Biochemist: The target is an Hsp20/alpha crystallin family protein from Halobacteria: MSANGSAEPASFPFPTQVVYEASAERLRAAVDVAPAAMDDVTVEVGSRRLRFAVDRAGTDGHLGDETTTTDDQTLERTVTPLPPGLEFGADRHAFYNNGVLTVSLETES

The starting binder is a nanobody: QVQLQESGGGLVQAGGSLRLSCTTSGFTFSRNHMSWFRQAPGEEREFVGEIEASGGSTRYADSVKGRFTISRDNAKNTFYLQMNSLKTEDTAVYYCARSLLFGGSDGNYDNYGPWGQGTQVTVSS

Computed backbone of the complex, before any changes:
């Protein structure tokens, strides 16, 4: 079994599920980014790579008397989730709802 | 509370240049991908170009490639569309938007937003 073959790295503590649907020729990913807001979440898609980035306000907030984003902390994870010979195609969708980022990507050979 | 405001539109003769600005507030601008769209009367909103949050990558619609350039100024929470060699078919309302996914499909409207109110560009012959 390899259900837990890839633990969440300490620098990216957001649960991530990635499923390749061969019959649909699509890769789907879901990331629980709570409590990050939509404006704190971004996605990049290369030819074979998928990168998630999440901004997190995590500083002590003593600098300048505020507790907001005084120390820029972008938490990133890059995955290469495709078998050899496949690339991401042109139909690429992302959607954020209530702390969950969903990504749906066409694949092609 | 997120706000995007375009400016710099106007009337310009074909072959001329304009620079549009999009000033933002209410989110961490330096960490967000940003895009320009345009909409001509009676047409659907059309992707123009996009700049990555890191500032390292840009991409453009084929119809504007080589003529338009996107840049950003994180100190001013503003990004720009420099439009050169303008043609009458560039006449449109230009909108800025935040992009969730850099490199997303044009038809994935859930990828974009919030949007600005738009600025009119009119290119006369």
């Amino acid at each position: 079994m390899s259900a837990n073959g890839s633990a969440e790295p300490a620098s990216f503590p957001f649960p991530t599920q990635v499923v390749y649907e061969a019959s649909a020729e699509r890769l789907r990913a879901a990331v629980d980014v709570a409590p990050a807001a939509m404006d704190d979440v971004t996605v990049e898609v290369g030819s074979r790579r998928l990168r998630f980035a999440v901004d997190r306000a995590g500083t002590d907030g003593h600098l300048g008397d505020e507790t907001t984003t005084t120390d820029d902390q972008t938490l990133e994870r890059t995955v290469t989730p495709l078998p050899p010979g496949l690339e991401f195609g042109a139909d690429r969708h992302a959607f954020y709802n209530n702390g969950v980022l969903t990504v749906s990507l066409e694949t092609e050979s | 509370q997120v706000q995007l405001q375009e400016s710099g539109g106007g009337l310009v003769q074909a072959g001329g240049s304009l620079r549009l600005s999009c000033t933002t507030s209410g989110f961490t601008f330096s960490r967000n991908h940003m895009s320009w769209f345009r909409q001509a009367p009676g047409e659907e909103r059309e992707f123009v170009g996009e700049i990555e949050a890191s500032g390292g990558s840009t991409r453009y619609a084929d119809s504007v490639k080589g003529r338009f350039t996107i840049s950003r100024d994180n100190a001013k929470n503003t990004f720009y569309l420099q439009m050169n060699s303008l043609k009458t078919e560039d006449t449109a309302v230009y909108y800025c938007a935040r992009s969730l996914l850099f490199g997303g499909s044009d038809g994935n409207y859930d990828n974009y937003g919030p949007w600005g109110q738009g600025t009119q560009v009119t290119v006369s012959s």

Numbering runs sequentially along each chain. How does the nanobody sit?

Structural biologist: The structures and outcomes here are all computed, not measured. The binder's CDR3 lies along a target strand, with L100 and F102 making backbone hydrogen bonds to target V43. Binder L100 rests against target V41, A94, F95 and L101, while the binder's own L101 meets target V43, V45 and A94. In CDR1, H33 covers target T42 and E44, and R31 forms salt bridges with target D55 and D72.

Biochemist: Give me a call on G103Y: keep, cut, or indifferent?

Structural biologist: Cut; predicted binding worsens. This CDR3 glycine only grazes target R92, and tyrosine merely brushes target V45 and R92. The ring gains little, and the loop may miss glycine's flexibility.

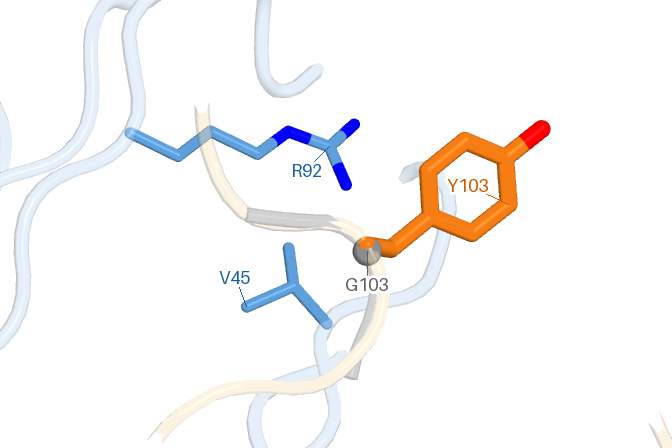
G103Y near target V45 and R92, with the old residue gray, the new one orange and target residues blue. The close-ups each come from a single predicted structure, whose polar contacts are dashed; the text goes by what most predictions agree on, which may be fewer bonds.

Biochemist: True or false: R31T makes the nanobody a weaker binder.

Structural biologist: False; predicted binding hardly shifts. Threonine gives up the salt bridges to target D55 and D72, but its backbone hydrogen-bonds to target T42. Binder T28 and S54 also gain bonds to target D55 and E44, which may compensate. The starting design remains the current lead.

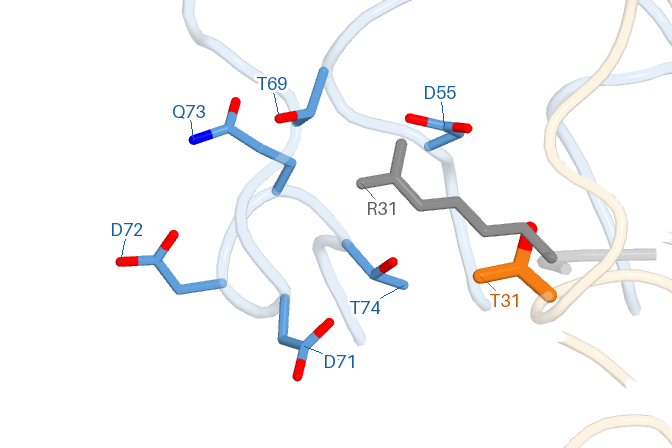
R31T with target D55, D72 and T74.

Biochemist: Is H33N likely to harm binding?

Structural biologist: Yes, it is predicted to be harmful. Histidine lies against target T42 and E44, whereas asparagine scarcely reaches T42 and V43. The smaller amide probably cannot cover the strand as the ring does.

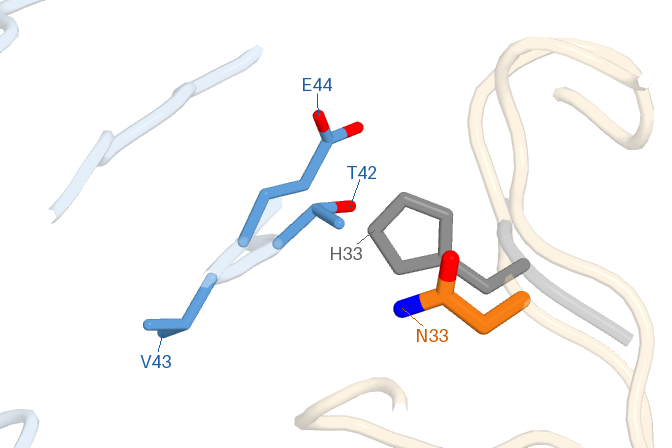
H33N beside target T42, V43 and E44.

Biochemist: What's the binding verdict on N32Y/S99T?

Structural biologist: Unfavorable: much weaker predicted binding. In CDR1, Y32 keeps the hydrogen bond to target D39's backbone and adds contacts with target T42 and D55. CDR3 position 99 skims T42 either way. However, binder F27 loses target D39, and binder R31 loses target D72. The larger ring may displace CDR1, though neither edit is tested alone.

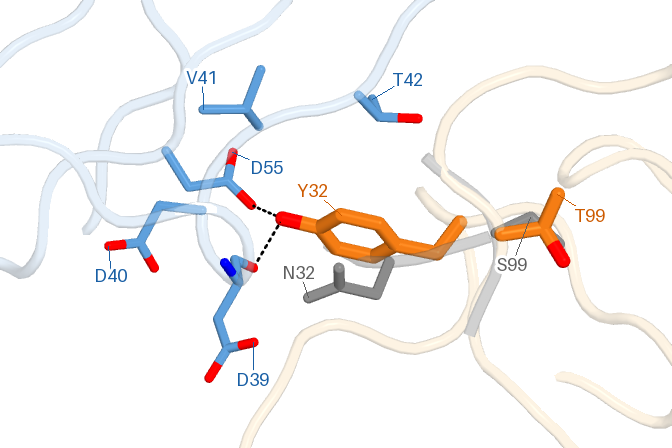
N32Y/S99T with target D39, T42 and D55.

Biochemist: Keep, cut, or indifferent on E52A/L100Y?

Structural biologist: Cut; modelled binding worsens sharply. Alanine removes a CDR2 negative charge near target E44, while tyrosine puts a large, polar-tipped ring where binder L100 fills a hydrophobic patch. The variant cannot be placed reliably on the target, so contacts don't explain the loss.

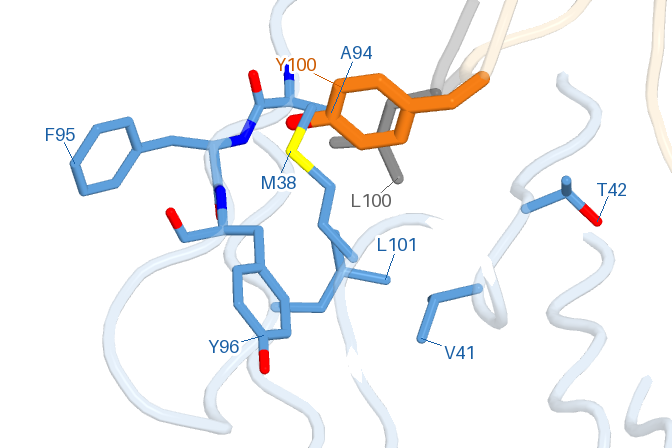
L100Y with target V41, A94, F95 and L101.

Biochemist: True or false: L100F/L101I weakens binding.

Structural biologist: True, it is predicted to be weaker. Binder I101 keeps leucine's partners. F100 retains the backbone bond to target V43, but trades target V41 and L101 for Y96, and CDR1 loses contacts with target D39 and D72. I suspect the ring fits this patch less well than leucine.

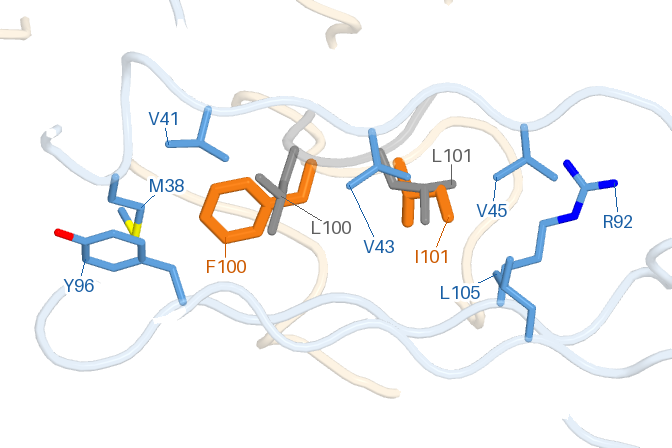
L100F/L101I with target V41, V43, V45 and Y96.

Biochemist: Is R31H/L101I likely to be harmful?

Structural biologist: No, it is predicted to help, and it becomes the current lead. H31 gives up arginine's salt bridges but hydrogen-bonds to target D55 and T74, while I101 keeps the same hydrophobic partners. Binder L100 gains target M38, and binder S105 and N111 gain bonds to target D91 and A94. CDR3 may be seated better, although CDR1 sheds some contacts.

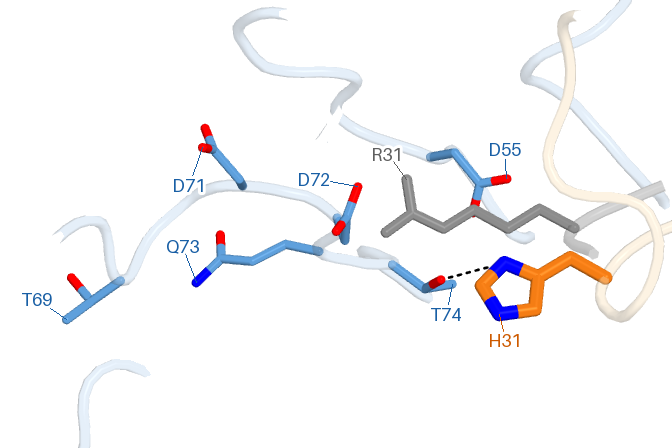
R31H with target D55, D72 and T74.

Biochemist: What's the verdict on Y112L?

Structural biologist: Unfavorable: weaker computed binding than the current lead. This CDR3 tyrosine only brushes target M38, and leucine makes no lasting contact. Binder S105 also loses a bond to target R92's backbone, so the ring may help by shaping the loop.

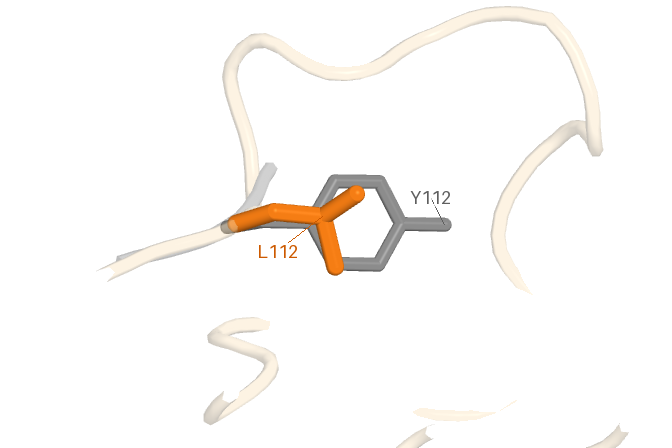
Y112L, with no target residue near enough to draw.

Biochemist: Give me a call on H31R/E52R.

Structural biologist: Cut; predicted binding worsens. R52 turns a like-charge pairing with target E44 into a salt bridge, but approaches the positive target R51. Binder R31 exchanges histidine's hydrogen bonds to target D55 and T74 for a salt bridge with target D40. The repulsion or the lost bonds may outweigh the new bridges.

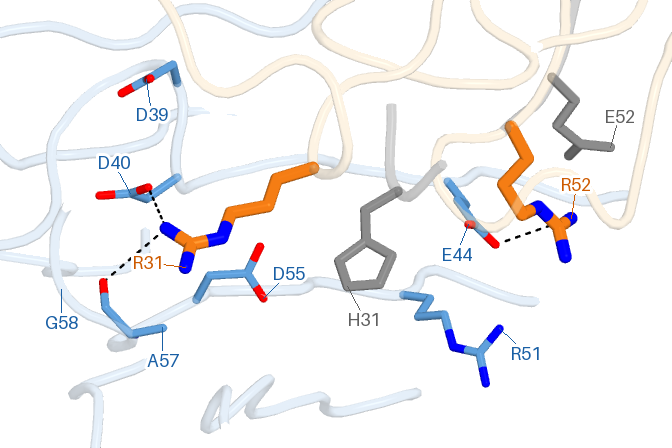
H31R/E52R with target D40, E44, R51 and D55.

Biochemist: True or false: H33I makes it a weaker binder.

Structural biologist: True, far weaker in the prediction. In the current lead, H33 touches target E44 and hydrogen-bonds to target V43's backbone. Isoleucine keeps the first contact, but its side chain cannot make that bond. Binder L100 also loses target F95, and binder N108 loses target H93, suggesting a disturbance that spreads to CDR3.

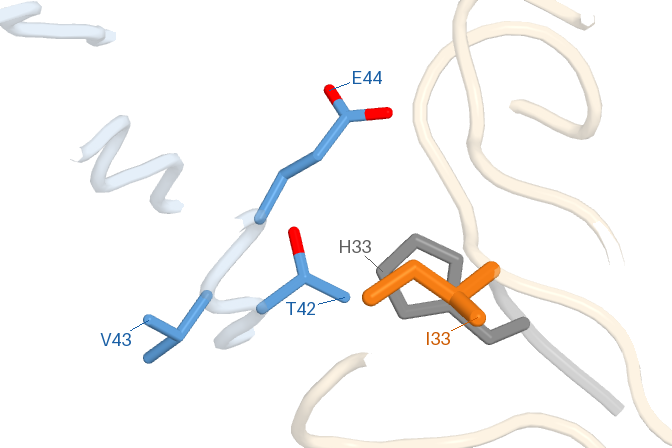
H33I beside target T42, V43 and E44.

Biochemist: Is R98K likely to hurt binding?

Structural biologist: No, it is expected to help, and it joins the current lead. At the base of CDR3, lysine keeps arginine's contacts with target D39 and V41, and swaps a hydrogen bond to target M38's backbone for one to T42. Binder H31, N32 and H33 also gain contacts with T42, perhaps because the slimmer cation lets CDR1 settle closer.

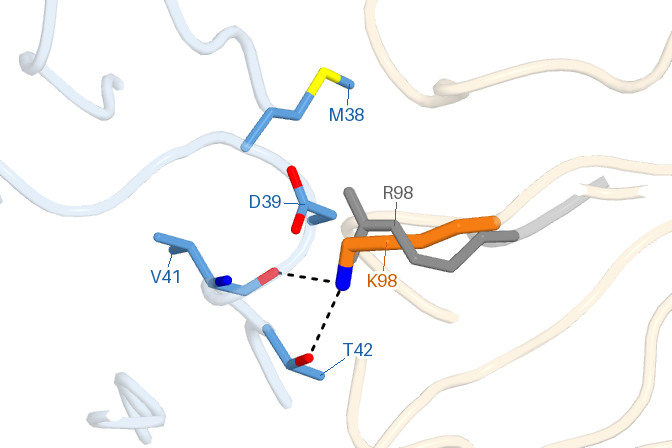
R98K with target M38, D39, V41 and T42.

Biochemist: What's the binding verdict on F29V/G55E/G104S/Y109G?

Structural biologist: Favorable: stronger predicted binding, so all four edits enter the current lead. In CDR3, S104 hydrogen-bonds to the backbone of target R92, a residue glycine only grazes. Binder positions 29, 55 and 109 have no stable target contact before or after. Binder S54 and S105 gain bonds to target E44 and A90, while binder H31 loses target T74 and N108 loses target H93. Serine is a plausible contributor, but its effect isn't isolated.

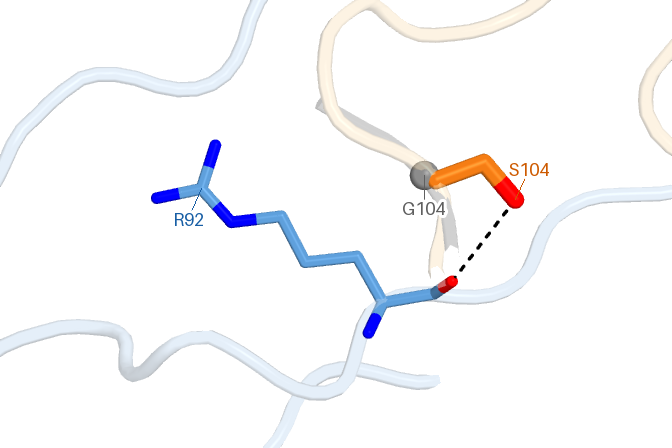
G104S beside target R92.

Biochemist: Keep, cut, or indifferent on S104Q?

Structural biologist: Cut; computed binding worsens. The longer glutamine bonds to the backbone of target A94 instead of R92. Binder L100 and D110 lose their packing against target M38 and F95, and binder H31 loses its bond to target D55. The extra reach may shift the binder.

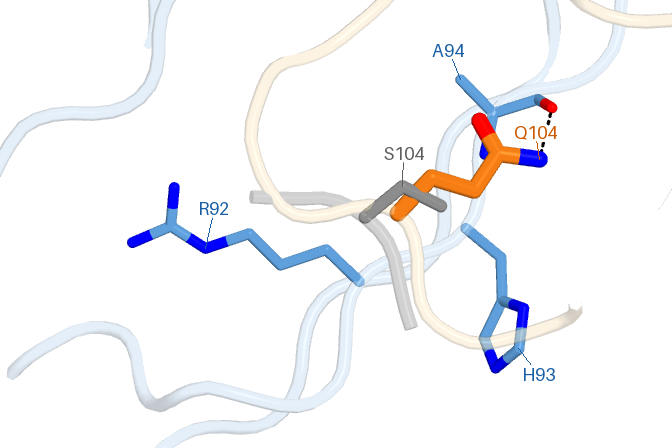
S104Q with target R92, H93 and A94.

Biochemist: True or false: F27P/G103R/S104V/P114E weakens binding.

Structural biologist: True, it is predicted to be much weaker. No dependable bound arrangement emerges, so I can only infer from the old contacts. Binder R103 would bring positive charge near target R92, and binder E114 negative charge near target D39. Valine removes S104's hydroxyl, and proline may distort CDR1.

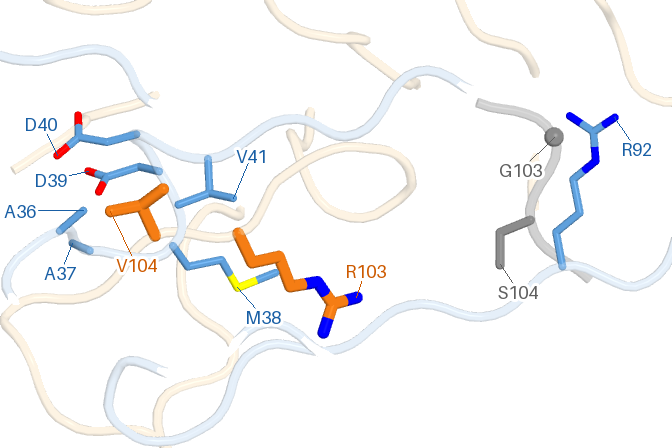
G103R/S104V laid onto the earlier design's pose, with target M38, D39 and R92.

Biochemist: Is H31R/E55G/K98R/D106E likely to be harmful?

Structural biologist: Yes, predicted binding falls. Binder R31 bonds to target T74 but loses histidine's contacts with T42 and D55. In CDR3, E106 still touches target H93 but lacks aspartate's hydrogen bond. Binder R98 keeps lysine's partners and adds target M38, while position 55 stays out of contact. The losses at 31 and 106 are plausible causes, but can't be separated.

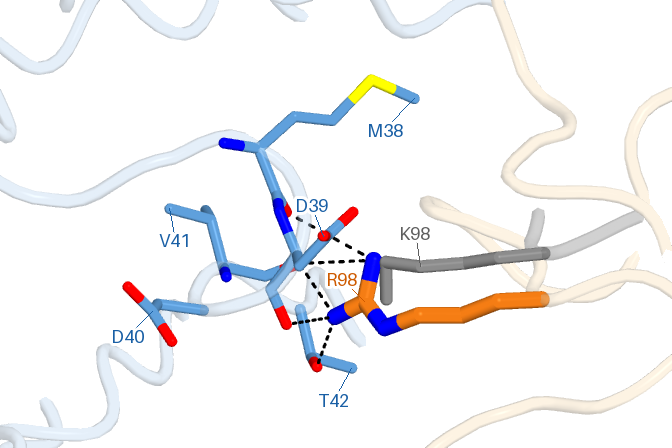
K98R with target M38, D39, V41 and T42.

Biochemist: What's the verdict on H31Y/L100Y/F102Y/D110W?

Structural biologist: Unfavorable: far weaker modelled binding. Binder Y31 loses the hydrogen bonds to target T42 and D55. Y100 bonds to target M38's backbone but leaves target A94, F95 and L101. Binder Y102 gains a backbone bond to target R92, and W110 stays against target F95. The tyrosines at 31 and 100 look the likeliest causes.

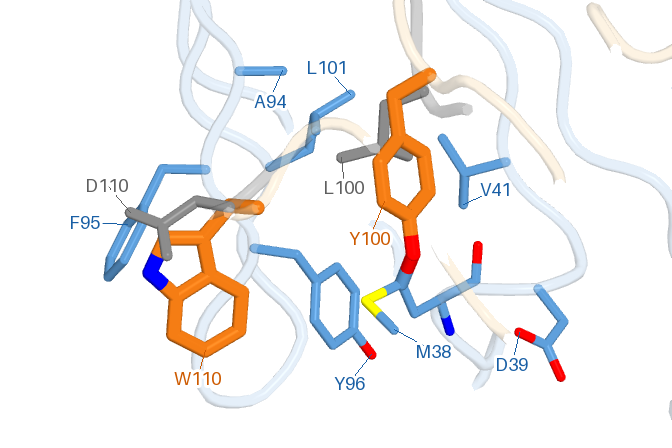
L100Y/D110W with target M38, A94, F95 and L101.

Biochemist: Give me a call on I101L.

Structural biologist: Indifferent; predicted binding is flat, and the current lead keeps isoleucine. Both side chains lie against target V43, R92 and A94, with only the H93 contact lost. This site seems to accept either shape, which hints that R31H matters more in the earlier R31H/L101I pair.

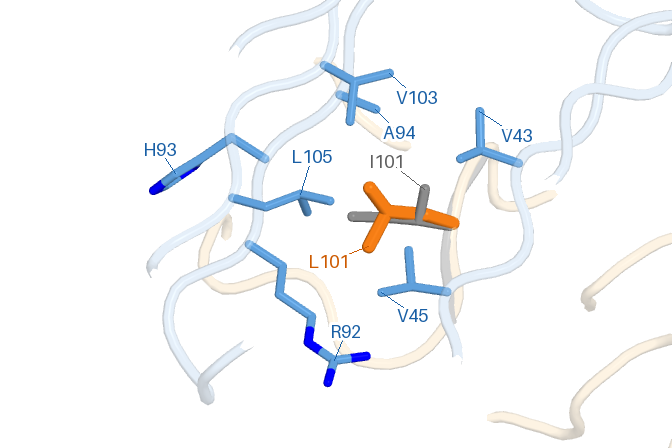
I101L with target V43, R92, H93 and A94.

Biochemist: True or false: L100V/S105A makes it a weaker binder.

Structural biologist: True, according to the prediction. The shorter V100 retains target M38 and A94 but no longer reaches target V41, F95 or L101. Without serine's hydroxyl, binder A105 loses side-chain hydrogen bonds to target A90, D91 and R92. Backbone pairing survives at both positions, so it apparently cannot make up for those losses.

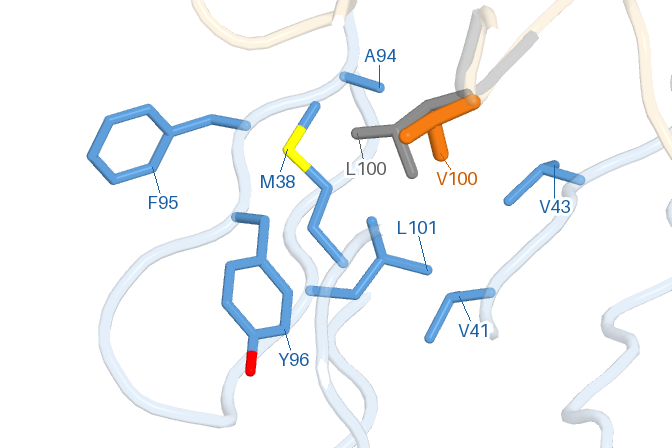
L100V with target M38, V41, A94, F95 and L101.

Biochemist: Which design comes out best overall?

Structural biologist: The one carrying F29V/R31H/G55E/R98K/L101I/G104S/Y109G. It is predicted to bind far better than the start, with a confidently modelled interface.

Its sequence is: QVQLQESGGGLVQAGGSLRLSCTTSGFTVSHNHMSWFRQAPGEEREFVGEIEASEGSTRYADSVKGRFTISRDNAKNTFYLQMNSLKTEDTAVYYCAKSLIFGSSDGNGDNYGPWGQGTQVTVSS

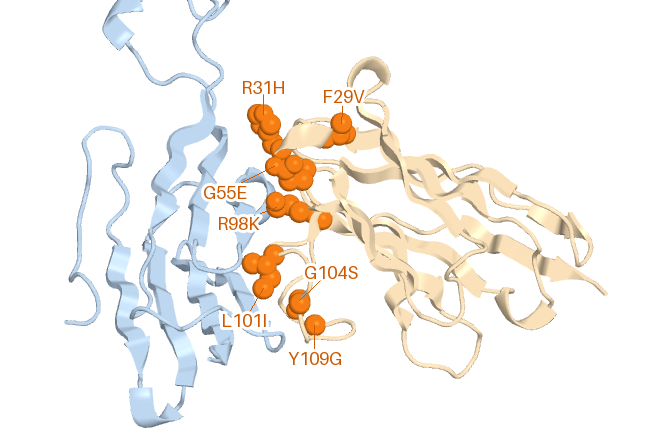
The whole final complex, with the target pale blue, the binder pale orange and side chains that differ from the start as orange spheres.

Biochemist: So what does this target want from a binder?

Structural biologist: The predictions favor a CDR3 that pairs its backbone with target V43 and R92 and covers the neighboring hydrophobic patch. That means leucine at binder 100, against target M38, V41, A94, F95 and L101, and isoleucine or leucine at binder 101.

Around that core they favor well-placed hydrogen bonds: binder H33 and K98 along target V41 to E44, and H31 toward target T42 and D55. Small serines at binder 104 and 105 suit target A90 to R92, and binder D106 suits target H93. The support for H31, S105 and D106 comes from combined edits.

They disfavor asparagine or isoleucine at binder 33, tyrosine at 103, glutamine at 104 and leucine at 112. Every variant with an aromatic residue or valine at binder 100 also fares worse, though always alongside other edits. Salt bridges alone are a poor guide here: predicted binding can hold when they disappear and fall when they are added.